Biochemist: The target is an FHA domain-containing protein: MSQIAVHIEDTRTGQVETRYVDNLEARCSRETGIVIGSAEDCDIVLTSPDVCAHHARWYPGGYHRFVLLLDEDAVIHNSRGDPYRGGETLRVDHRPFQIGPFIISI

The starting antibody Fv, numbered sequentially along each chain, is: VH: EVQLVQSGPEVKKPGASIKVSCRASGYTFTSHGITWVRQAPGQGLEWMGWIRPSDDSTNSAQKFQGRVTMTTDTSTSTAYMEVRSLRSDDTAVYYCARLGSGPGGGGSRGYWGQGTLVTVSS VL: DIVMTQSPLSLPVTLGQPASISCRSSRGPPNIYQPHLLNWFQQRPGQSPRRLIHNADLRDSGVPDRFSGSGSRTDFTLKISRVEAEDVGVYYCMQRVKDPRTFGQGTKVEIK

A model of the two together, with the target as the first chain:
Amino acid sequence: MSQIAVHIEDTRTGQVETRYVDNLEARCSRETGIVIGSAEDCDIVLTSPDVCAHHARWYPGGYHRFVLLLDEDAVIHNSRGDPYRGGETLRVDHRPFQIGPFIISI
Amino acid sequence: EVQLVQSGPEVKKPGASIKVSCRASGYTFTSHGITWVRQAPGQGLEWMGWIRPSDDSTNSAQKFQGRVTMTTDTSTSTAYMEVRSLRSDDTAVYYCARLGSGPGGGGSRGYWGQGTLVTVSS
Amino acid sequence: DIVMTQSPLSLPVTLGQPASISCRSSRGPPNIYQPHLLNWFQQRPGQSPRRLIHNADLRDSGVPDRFSGSGSRTDFTLKISRVEAEDVGVYYCMQRVKDPRTFGQGTKVEIK
């Protein structure tokens, strides 16, 4: 029943896409997070030279919302524009974050 | 096609220095970190350090502090690792590797240079 | 430094049979929201290493699906569902939770 609406703005075009993710997939678990990246096996596929194959794993459900940067070359900017790099964990809660040209929010 | 081509084997005396080169091709050099790993004969892999070519940030294992320098030359897409004050136990094959999938579409995997044998003997 | 301990160190296997390699770290990530930054590498005889698995369970591009990774926190496993002759070599786990990144001792897989 529960779905999470994910908004993806492509800053190159200004277009916004809304994708719906089942809440079961978004439940907080290391094994069940949302994989974001340019590889076709990601749960959210983002195509850009600035997006790693398996860029991040995102846990948008639960009490605190986190993005785990998987690739050692991954970069994510928080809503203030601060960069985070591979191996780090970014607490996003309800704020947008940016992967390459894509701004991601709920 | 992504390639990392390293400089050839060298024989050094204790106390000398060695500078191993790693020329990258087939990708945007500044988009990916370069990792240095060594392997003594018959032994396992040992991480030495890492460099980010875009801003020259580095980190290295503390056991190498003071005698290892990692640099890049972005105009030639080449990473360098220098080891000073060589000892006999520095005899190893030295590898450079690009281990991030990096920005860009499609899946990718780590890429490794062919290795550089450095022999330190008196 | 984080110590990575592999078991077994030598693994004779029969072609077509499964194989399993264990890797244990001396320290886990600080909380459940930290990535399992554990990689598996294969080094065939006379070759450079190559990565098979990253982040404990994500297979690199071009790696056959007979290789799978699993585990969490401090205990990790690499499985080969059906060993082939080309799988001979030494397998290493490596953590990148904290610098210096560290490898396990290696597991030599050979056909018996």

Structural biologist: Every structure and binding outcome here is a prediction, with no experimental measurement behind it.

Biochemist: The first round is H:G100K+L:L37Q, where H: and L: mark the heavy and light chains and target residues go unprefixed. H:G100 grazes D71, E72 and D73, while L:L37 rests against G87. Is the pair affinity-enhancing, affinity-reducing or affinity-neutral?

Structural biologist: Strongly affinity-reducing, by prediction. No reliable pose emerges. Lysine may not fit there despite the acidic neighbours, but either mutation could be responsible. The starting design remains the running best.

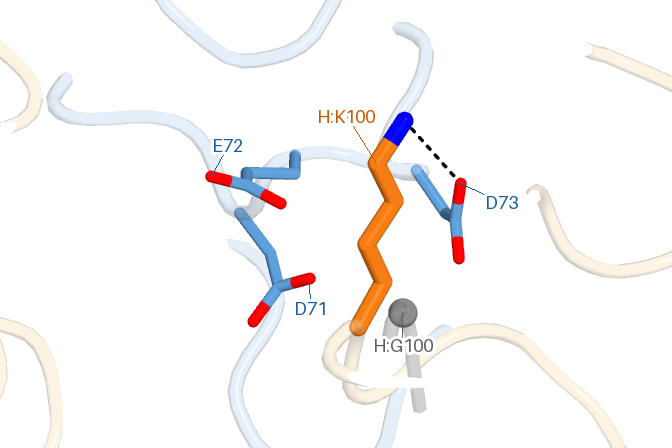
H:G100K near D71, E72 and D73, with the old residue gray, the new one orange and the target blue. Here and below, any dashes link polar atoms that lie close in one sampled model; the discussion ignores those that don't recur across predictions.

Biochemist: In H:G33K+H:P103K, the glycine's backbone hydrogen-bonds to D73, and the proline lies against P49 and D50. What affinity change is expected?

Structural biologist: A predicted increase, so both mutations carry forward. H:K33 keeps the backbone bond and adds a salt bridge to E72. H:K103 stretches along P49 through C52, and H:G102 gains a backbone bond with A53. Long, positive side chains plausibly suit these acidic loops, though I cannot divide the credit.

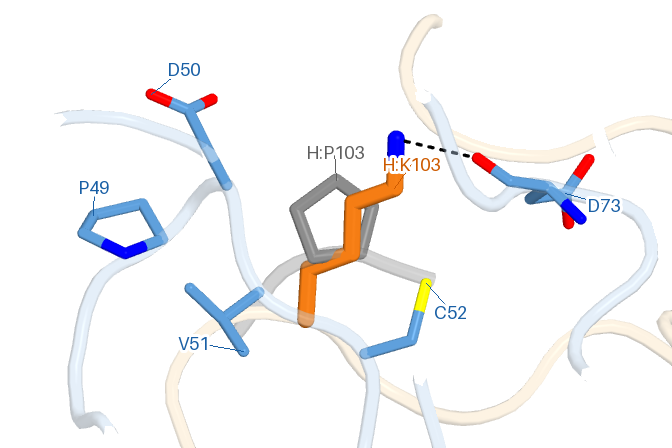
H:P103K beside P49, D50, V51, C52 and D73.

Biochemist: H:G102 now has that bond with A53. Relative to the running best, would H:G102S raise or lower binding?

Structural biologist: Neither; predicted binding is about unchanged, so glycine stays. Serine keeps the bond, probably because it needs only backbone atoms. A few other contacts disappear, including the H:H32 hydrogen bond to D73, without evident cost.

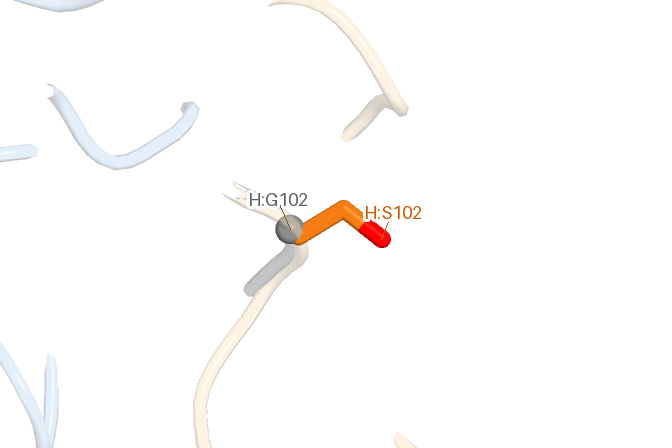
H:G102S, with no target residue close enough to be drawn.

Biochemist: H:H32 touches and hydrogen-bonds to D73, and L:P35 sits against L68. Would you expect H:H32K+L:P35Y to help engagement?

Structural biologist: No, it is expected to hinder it. The lysine touches D73 without the hydrogen bond, and the tyrosine leaves L68 and only brushes E31. Contacts with A53 also go. These losses may add up, but neither mutation is isolated.

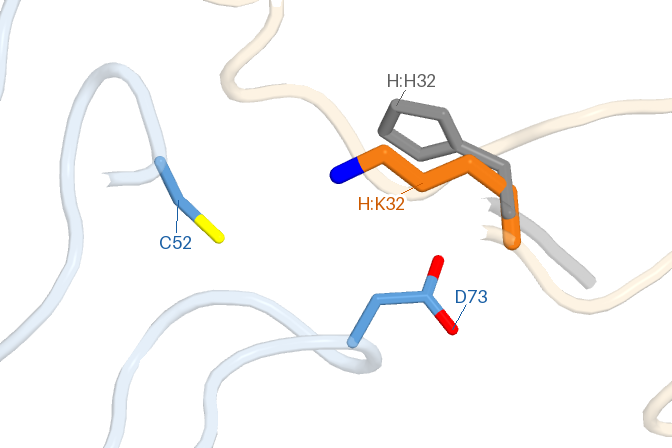
H:H32K beside C52 and D73.

Biochemist: H:S101 contacts A53 and bonds to D71 through both backbone and side chain. Does H:S101A improve or worsen binding?

Structural biologist: It worsens modelled binding. Alanine keeps only the backbone bond to D71, and H:G102 loses its bond with A53. The small hydroxyl probably helps seat this loop between D71 and A53.

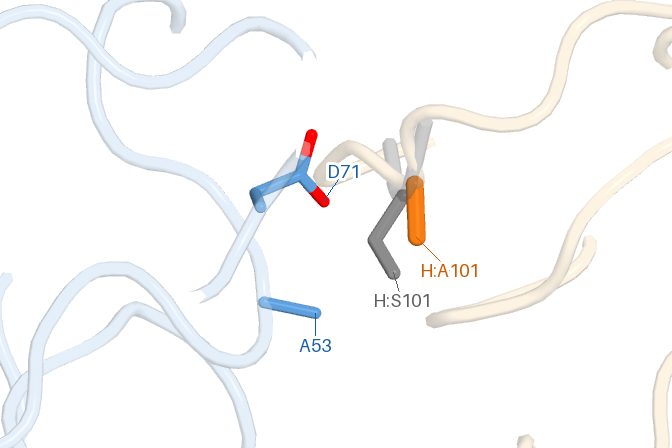
H:S101A with A53 and D71.

Biochemist: The H:G105 backbone bonds to S38, while L:R96 bonds to the L70 backbone and touches E72. Is H:G105D+L:R96I predicted to strengthen or weaken binding?

Structural biologist: Neither; predicted binding stays about the same, and the pair is not kept. Neither new residue holds a steady contact. The pose shifts and H:S101 trades its side-chain bond to D71 for a backbone bond with A53. New contacts with T47 and E31 may also compensate.

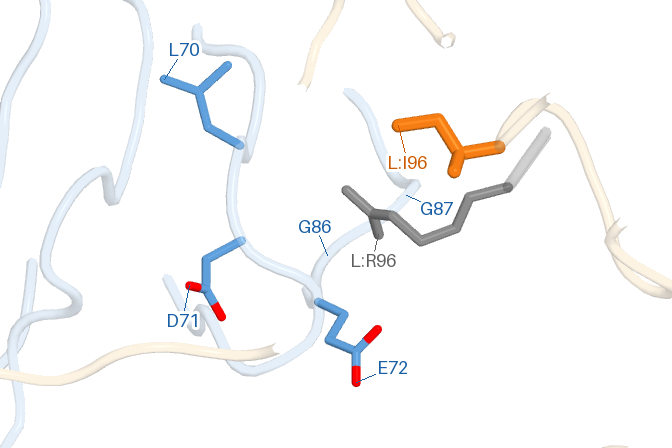
L:R96I near L70, D71, E72, G86 and G87.

Biochemist: H:G102 bonds with A53, and H:K103 runs along P49 through C52. How would you categorise H:G102N+H:K103N?

Structural biologist: As affinity-reducing in the prediction. H:N102 keeps the backbone bond. H:N103 bonds to the P49 backbone but gives up D50 and C52. Since serine is tolerated at H:102, I suspect the loss of lysine's reach and charge, though this pair cannot prove it.

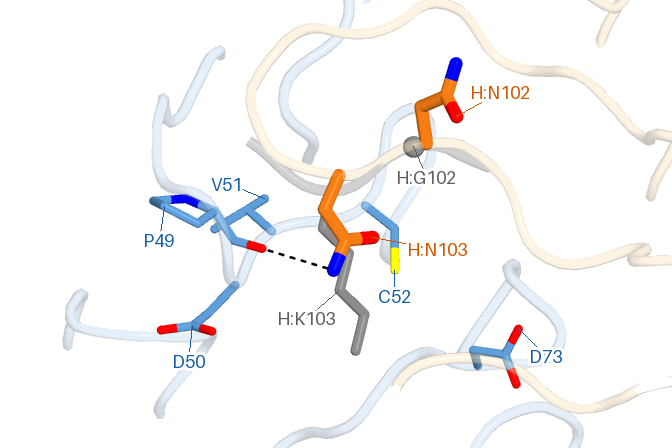
H:G102N+H:K103N beside P49, D50, V51, C52 and D73.

Biochemist: L:L58 leans on the target's H54. Would L:L58F raise or lower binding?

Structural biologist: Raise it, the prediction says, and it joins the running best. Phenylalanine reaches V35 and R57 as well as H54. Its broad ring seems to cover this patch better, outweighing the loss of L:H54 packing and of the L:N55 bond to L70.

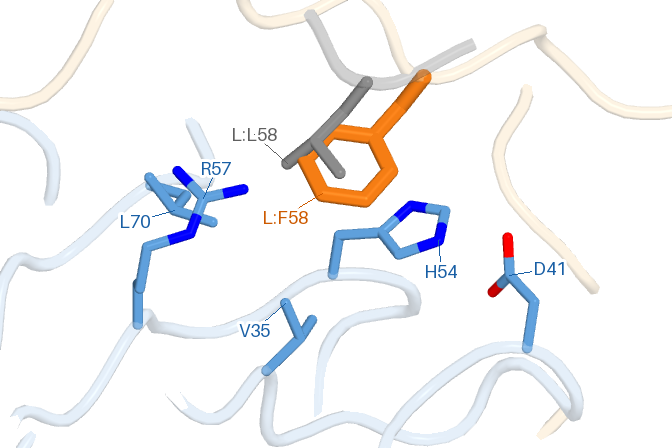
L:L58F among the target's V35, D41, H54, R57 and L70.

Biochemist: H:L99 lies against E72, and L:F58 covers V35, H54 and R57. Would H:L99M+L:F58L help engagement?

Structural biologist: No, it is predicted to hinder it badly. Methionine still touches E72, while leucine exchanges V35 for L70, and H:K103 slips off P49 and V51. Removing the ring probably costs something, but the contacts don't explain so large a drop.

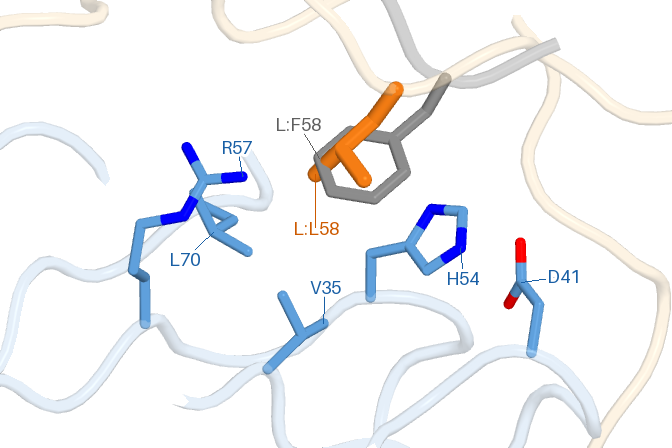
L:F58L among the target's V35, D41, H54, R57 and L70.

Biochemist: Take H:L99R alone, replacing that leucine against E72. Does it improve or worsen binding?

Structural biologist: It greatly worsens predicted binding, leaving no trustworthy pose to inspect. Perhaps this position depends on leucine's particular shape, which would also fit the methionine result. A nearby acid doesn't guarantee a place for arginine.

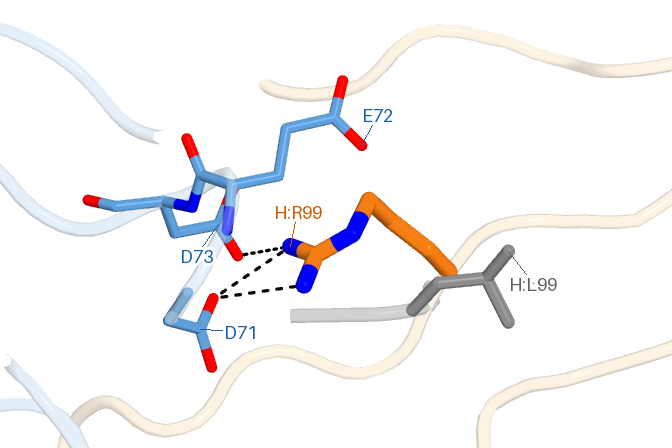
H:L99R near D71, E72 and D73.

Biochemist: L:P35 currently touches L68 and L70. Is L:P35K predicted to strengthen or weaken binding?

Structural biologist: Neither; computed binding holds about level, so proline stays. Lysine bonds to the R30 backbone and lies against E31, apparently trading one set of contacts for another of similar worth.

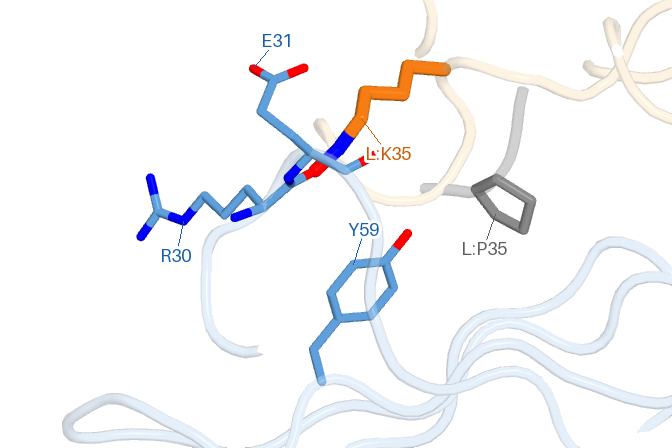
L:P35K near R30, E31 and Y59, with the old binder laid onto the new pose.

Biochemist: H:G104 makes backbone bonds with S48 and V51. Which category does H:G104S fall into?

Structural biologist: Affinity-neutral, as modelled, and it is not kept. Serine merely skims S38, and H:K103 loses D50 and V51. The contacts don't explain why this costs so little.

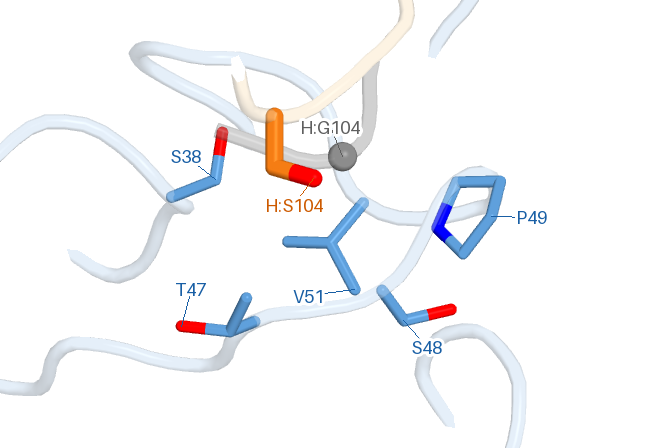
H:G104S near S38, T47, S48, P49 and V51.

Biochemist: H:K33 has its salt bridge to E72 and backbone bond to D73, and L:F58 spans V35, H54 and R57. What change is expected for H:K33H+L:F58L?

Structural biologist: A decrease in predicted affinity. Histidine adds a hydrogen bond to D73 but loses E72, and leucine touches only the target's H54. Histidine is mostly uncharged, so the lost salt bridge may matter, although removing the ring could be enough by itself.

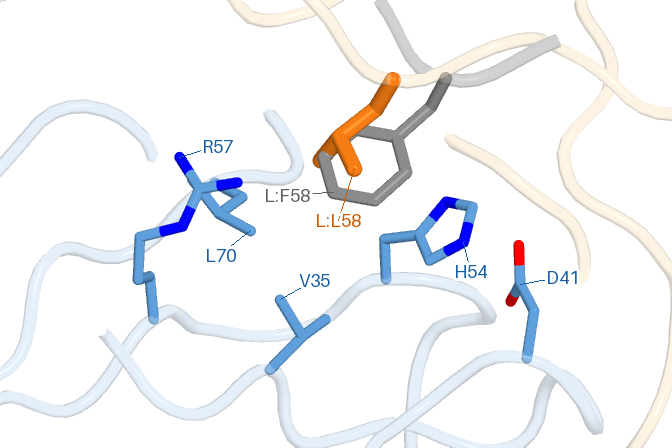
L:F58L with the target's V35, D41, H54, R57 and L70.

Biochemist: L:P35 touches L68 and L70, while L:A56 has no steady target contact. Would L:P35K+L:A56L raise or lower binding?

Structural biologist: It is predicted to raise it, and both enter the running best. L:K35 forms a salt bridge with E31, while L:L56 still makes no steady contact. L:N31 gains T89, L:H36 gains R57, and H:S101 swaps its side-chain bond to D71 for a backbone bond with A53. Since lysine alone looks neutral, leucine appears to make the difference, perhaps by repositioning the light-chain loops. Whether it needs the lysine is unknown.

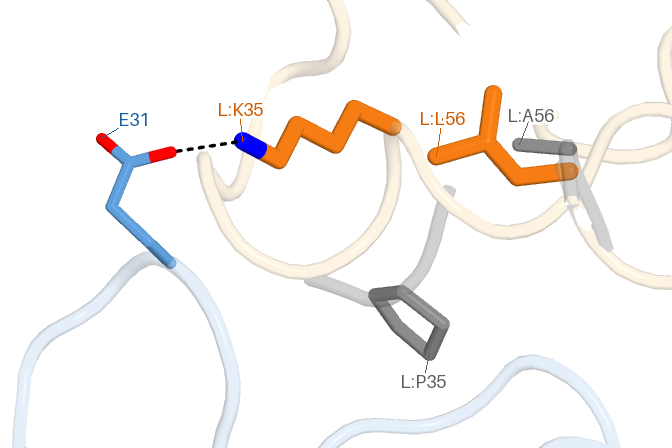
L:P35K+L:A56L with E31, the old binder laid onto the new pose.

Biochemist: L:Y33 nestles against R30, Y59 and F66, and L:F58 against V35, H54 and R57. Would you expect L:Y33R+L:F58W to help?

Structural biologist: No, modelled engagement suffers. Arginine retains only Y59, tryptophan loses R57, and the salt bridge from L:D57 to the target's R57 breaks. Arginine may be unwelcome beside R30, or tryptophan too bulky; the pair doesn't separate those ideas.

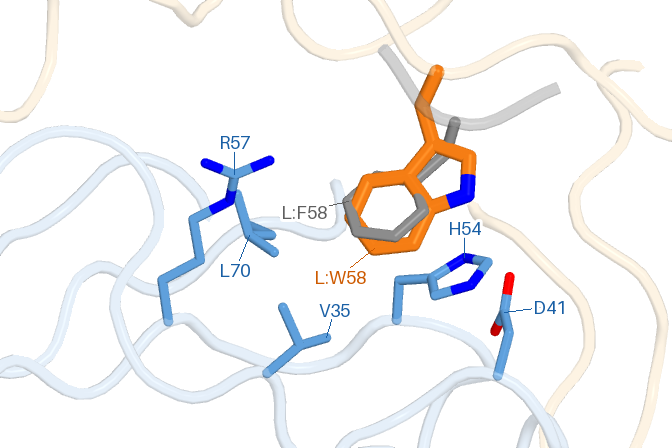
L:F58W among the target's V35, D41, H54, R57 and L70.

Biochemist: H:R52 lies against R85 despite their like charges, and H:S101 makes backbone bonds with A53 and D71. Does H:R52E+H:S101W improve or worsen binding?

Structural biologist: It sharply worsens computed binding. Glutamate leaves R85 and sits near D73, another like charge. Tryptophan keeps both backbone bonds and presses against A53 and H54, while H:K33 loses its packing against E72. Repulsion from the acidic loop and crowding are both plausible causes.

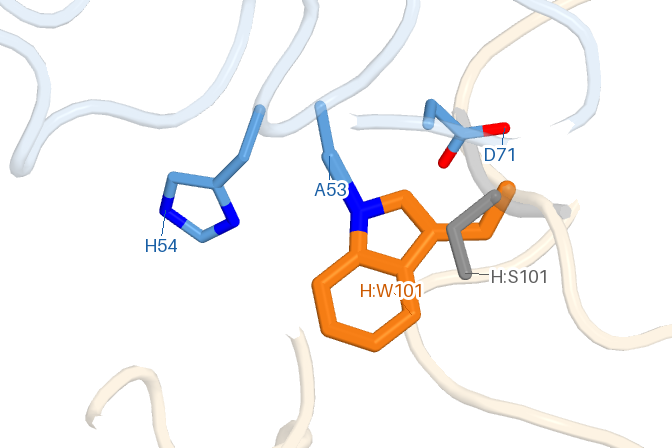
H:S101W beside the target's A53, H54 and D71.

Biochemist: L:Q34 hydrogen-bonds to the G87 backbone. Is L:Q34T predicted to strengthen or weaken binding?

Structural biologist: Neither; predicted binding is much the same, so glutamine stays. The shorter threonine loses that bond and just grazes T89. New contacts may offset this, as L:Y33 reaches L68 and T89, and H:S108 bonds to the target's H54.

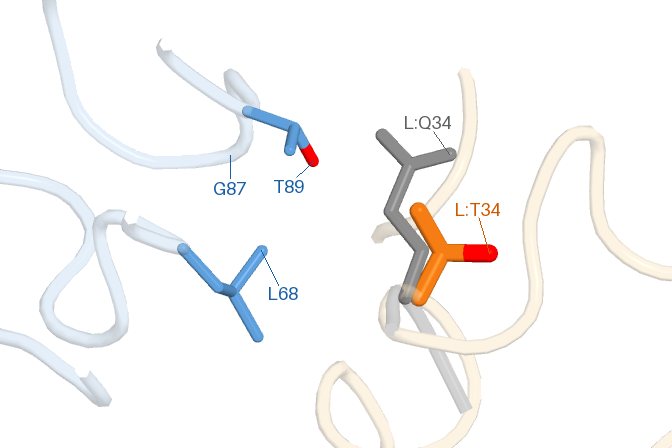
L:Q34T near L68, G87 and T89.

Biochemist: H:G100 lightly touches D71, E72 and D73, and L:D57 forms a salt bridge with the target's R57. How would you categorise H:G100R+L:D57P?

Structural biologist: Strongly affinity-reducing in the prediction, with no dependable pose. As with lysine, a long side chain may not fit at H:100. But proline also removes a salt-bridging acid and constrains the backbone, so the cause is unresolved.

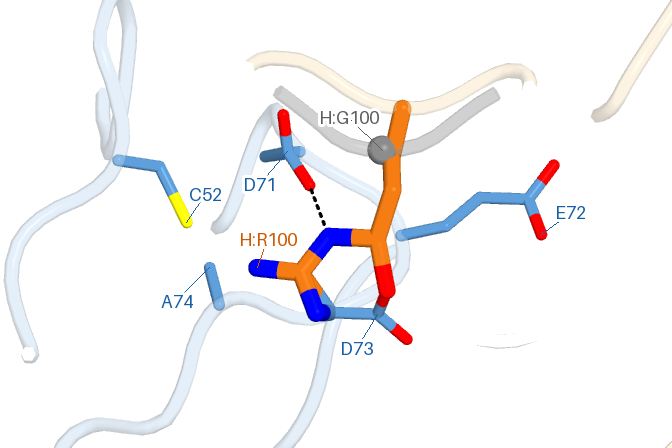
H:G100R near C52, D71, E72, D73 and A74.

Biochemist: Which design comes out best overall?

Structural biologist: The one carrying H:G33K+H:P103K+L:P35K+L:A56L+L:L58F, predicted to bind far better than the start, with a confidently modelled interface: VH: EVQLVQSGPEVKKPGASIKVSCRASGYTFTSHKITWVRQAPGQGLEWMGWIRPSDDSTNSAQKFQGRVTMTTDTSTSTAYMEVRSLRSDDTAVYYCARLGSGKGGGGSRGYWGQGTLVTVSS VL: DIVMTQSPLSLPVTLGQPASISCRSSRGPPNIYQKHLLNWFQQRPGQSPRRLIHNLDFRDSGVPDRFSGSGSRTDFTLKISRVEAEDVGVYYCMQRVKDPRTFGQGTKVEIK

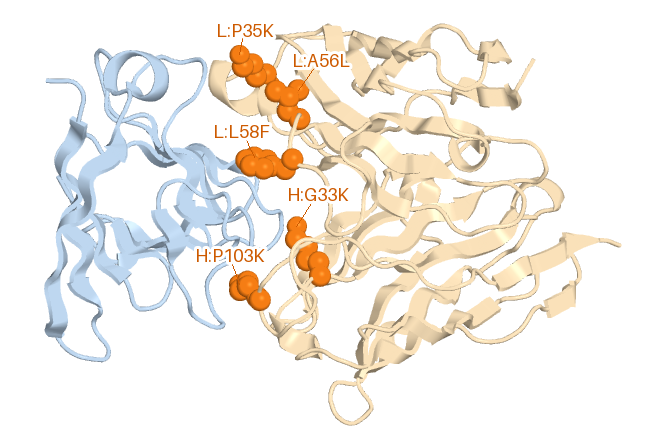
The whole final complex, with the target pale blue, the binder pale orange and side chains that differ from the start as orange spheres.

Biochemist: So what does this target want from a binder?

Structural biologist: The predictions favor positive and hydrogen-bonding groups around the acidic D71 to D73 loop. H:H32 bonds to D73, L:R101 forms a salt bridge with E72, and a small serine at H:101 links D71 to A53. In the best design, H:K33 bonds to the E72 backbone, and H:K103 touches D50 and C52 while bonding to the D73 backbone, so their reach may count alongside their charge.

On the light chain, they favor phenylalanine at L:58 over V35, H54 and R57, aspartate at L:57 opposite the target's R57, and tyrosine at L:33 against R30, Y59 and F66. Lysine at L:35, facing E31, is favored together with leucine at L:56.

They argue against arginine at H:99 and alanine at H:101. With less certainty, because the mutations come in pairs, they also discourage long side chains at H:100, an acid at H:52, and tryptophan at H:101 or L:58. Complementary charge seems to pay only where the side chain fits.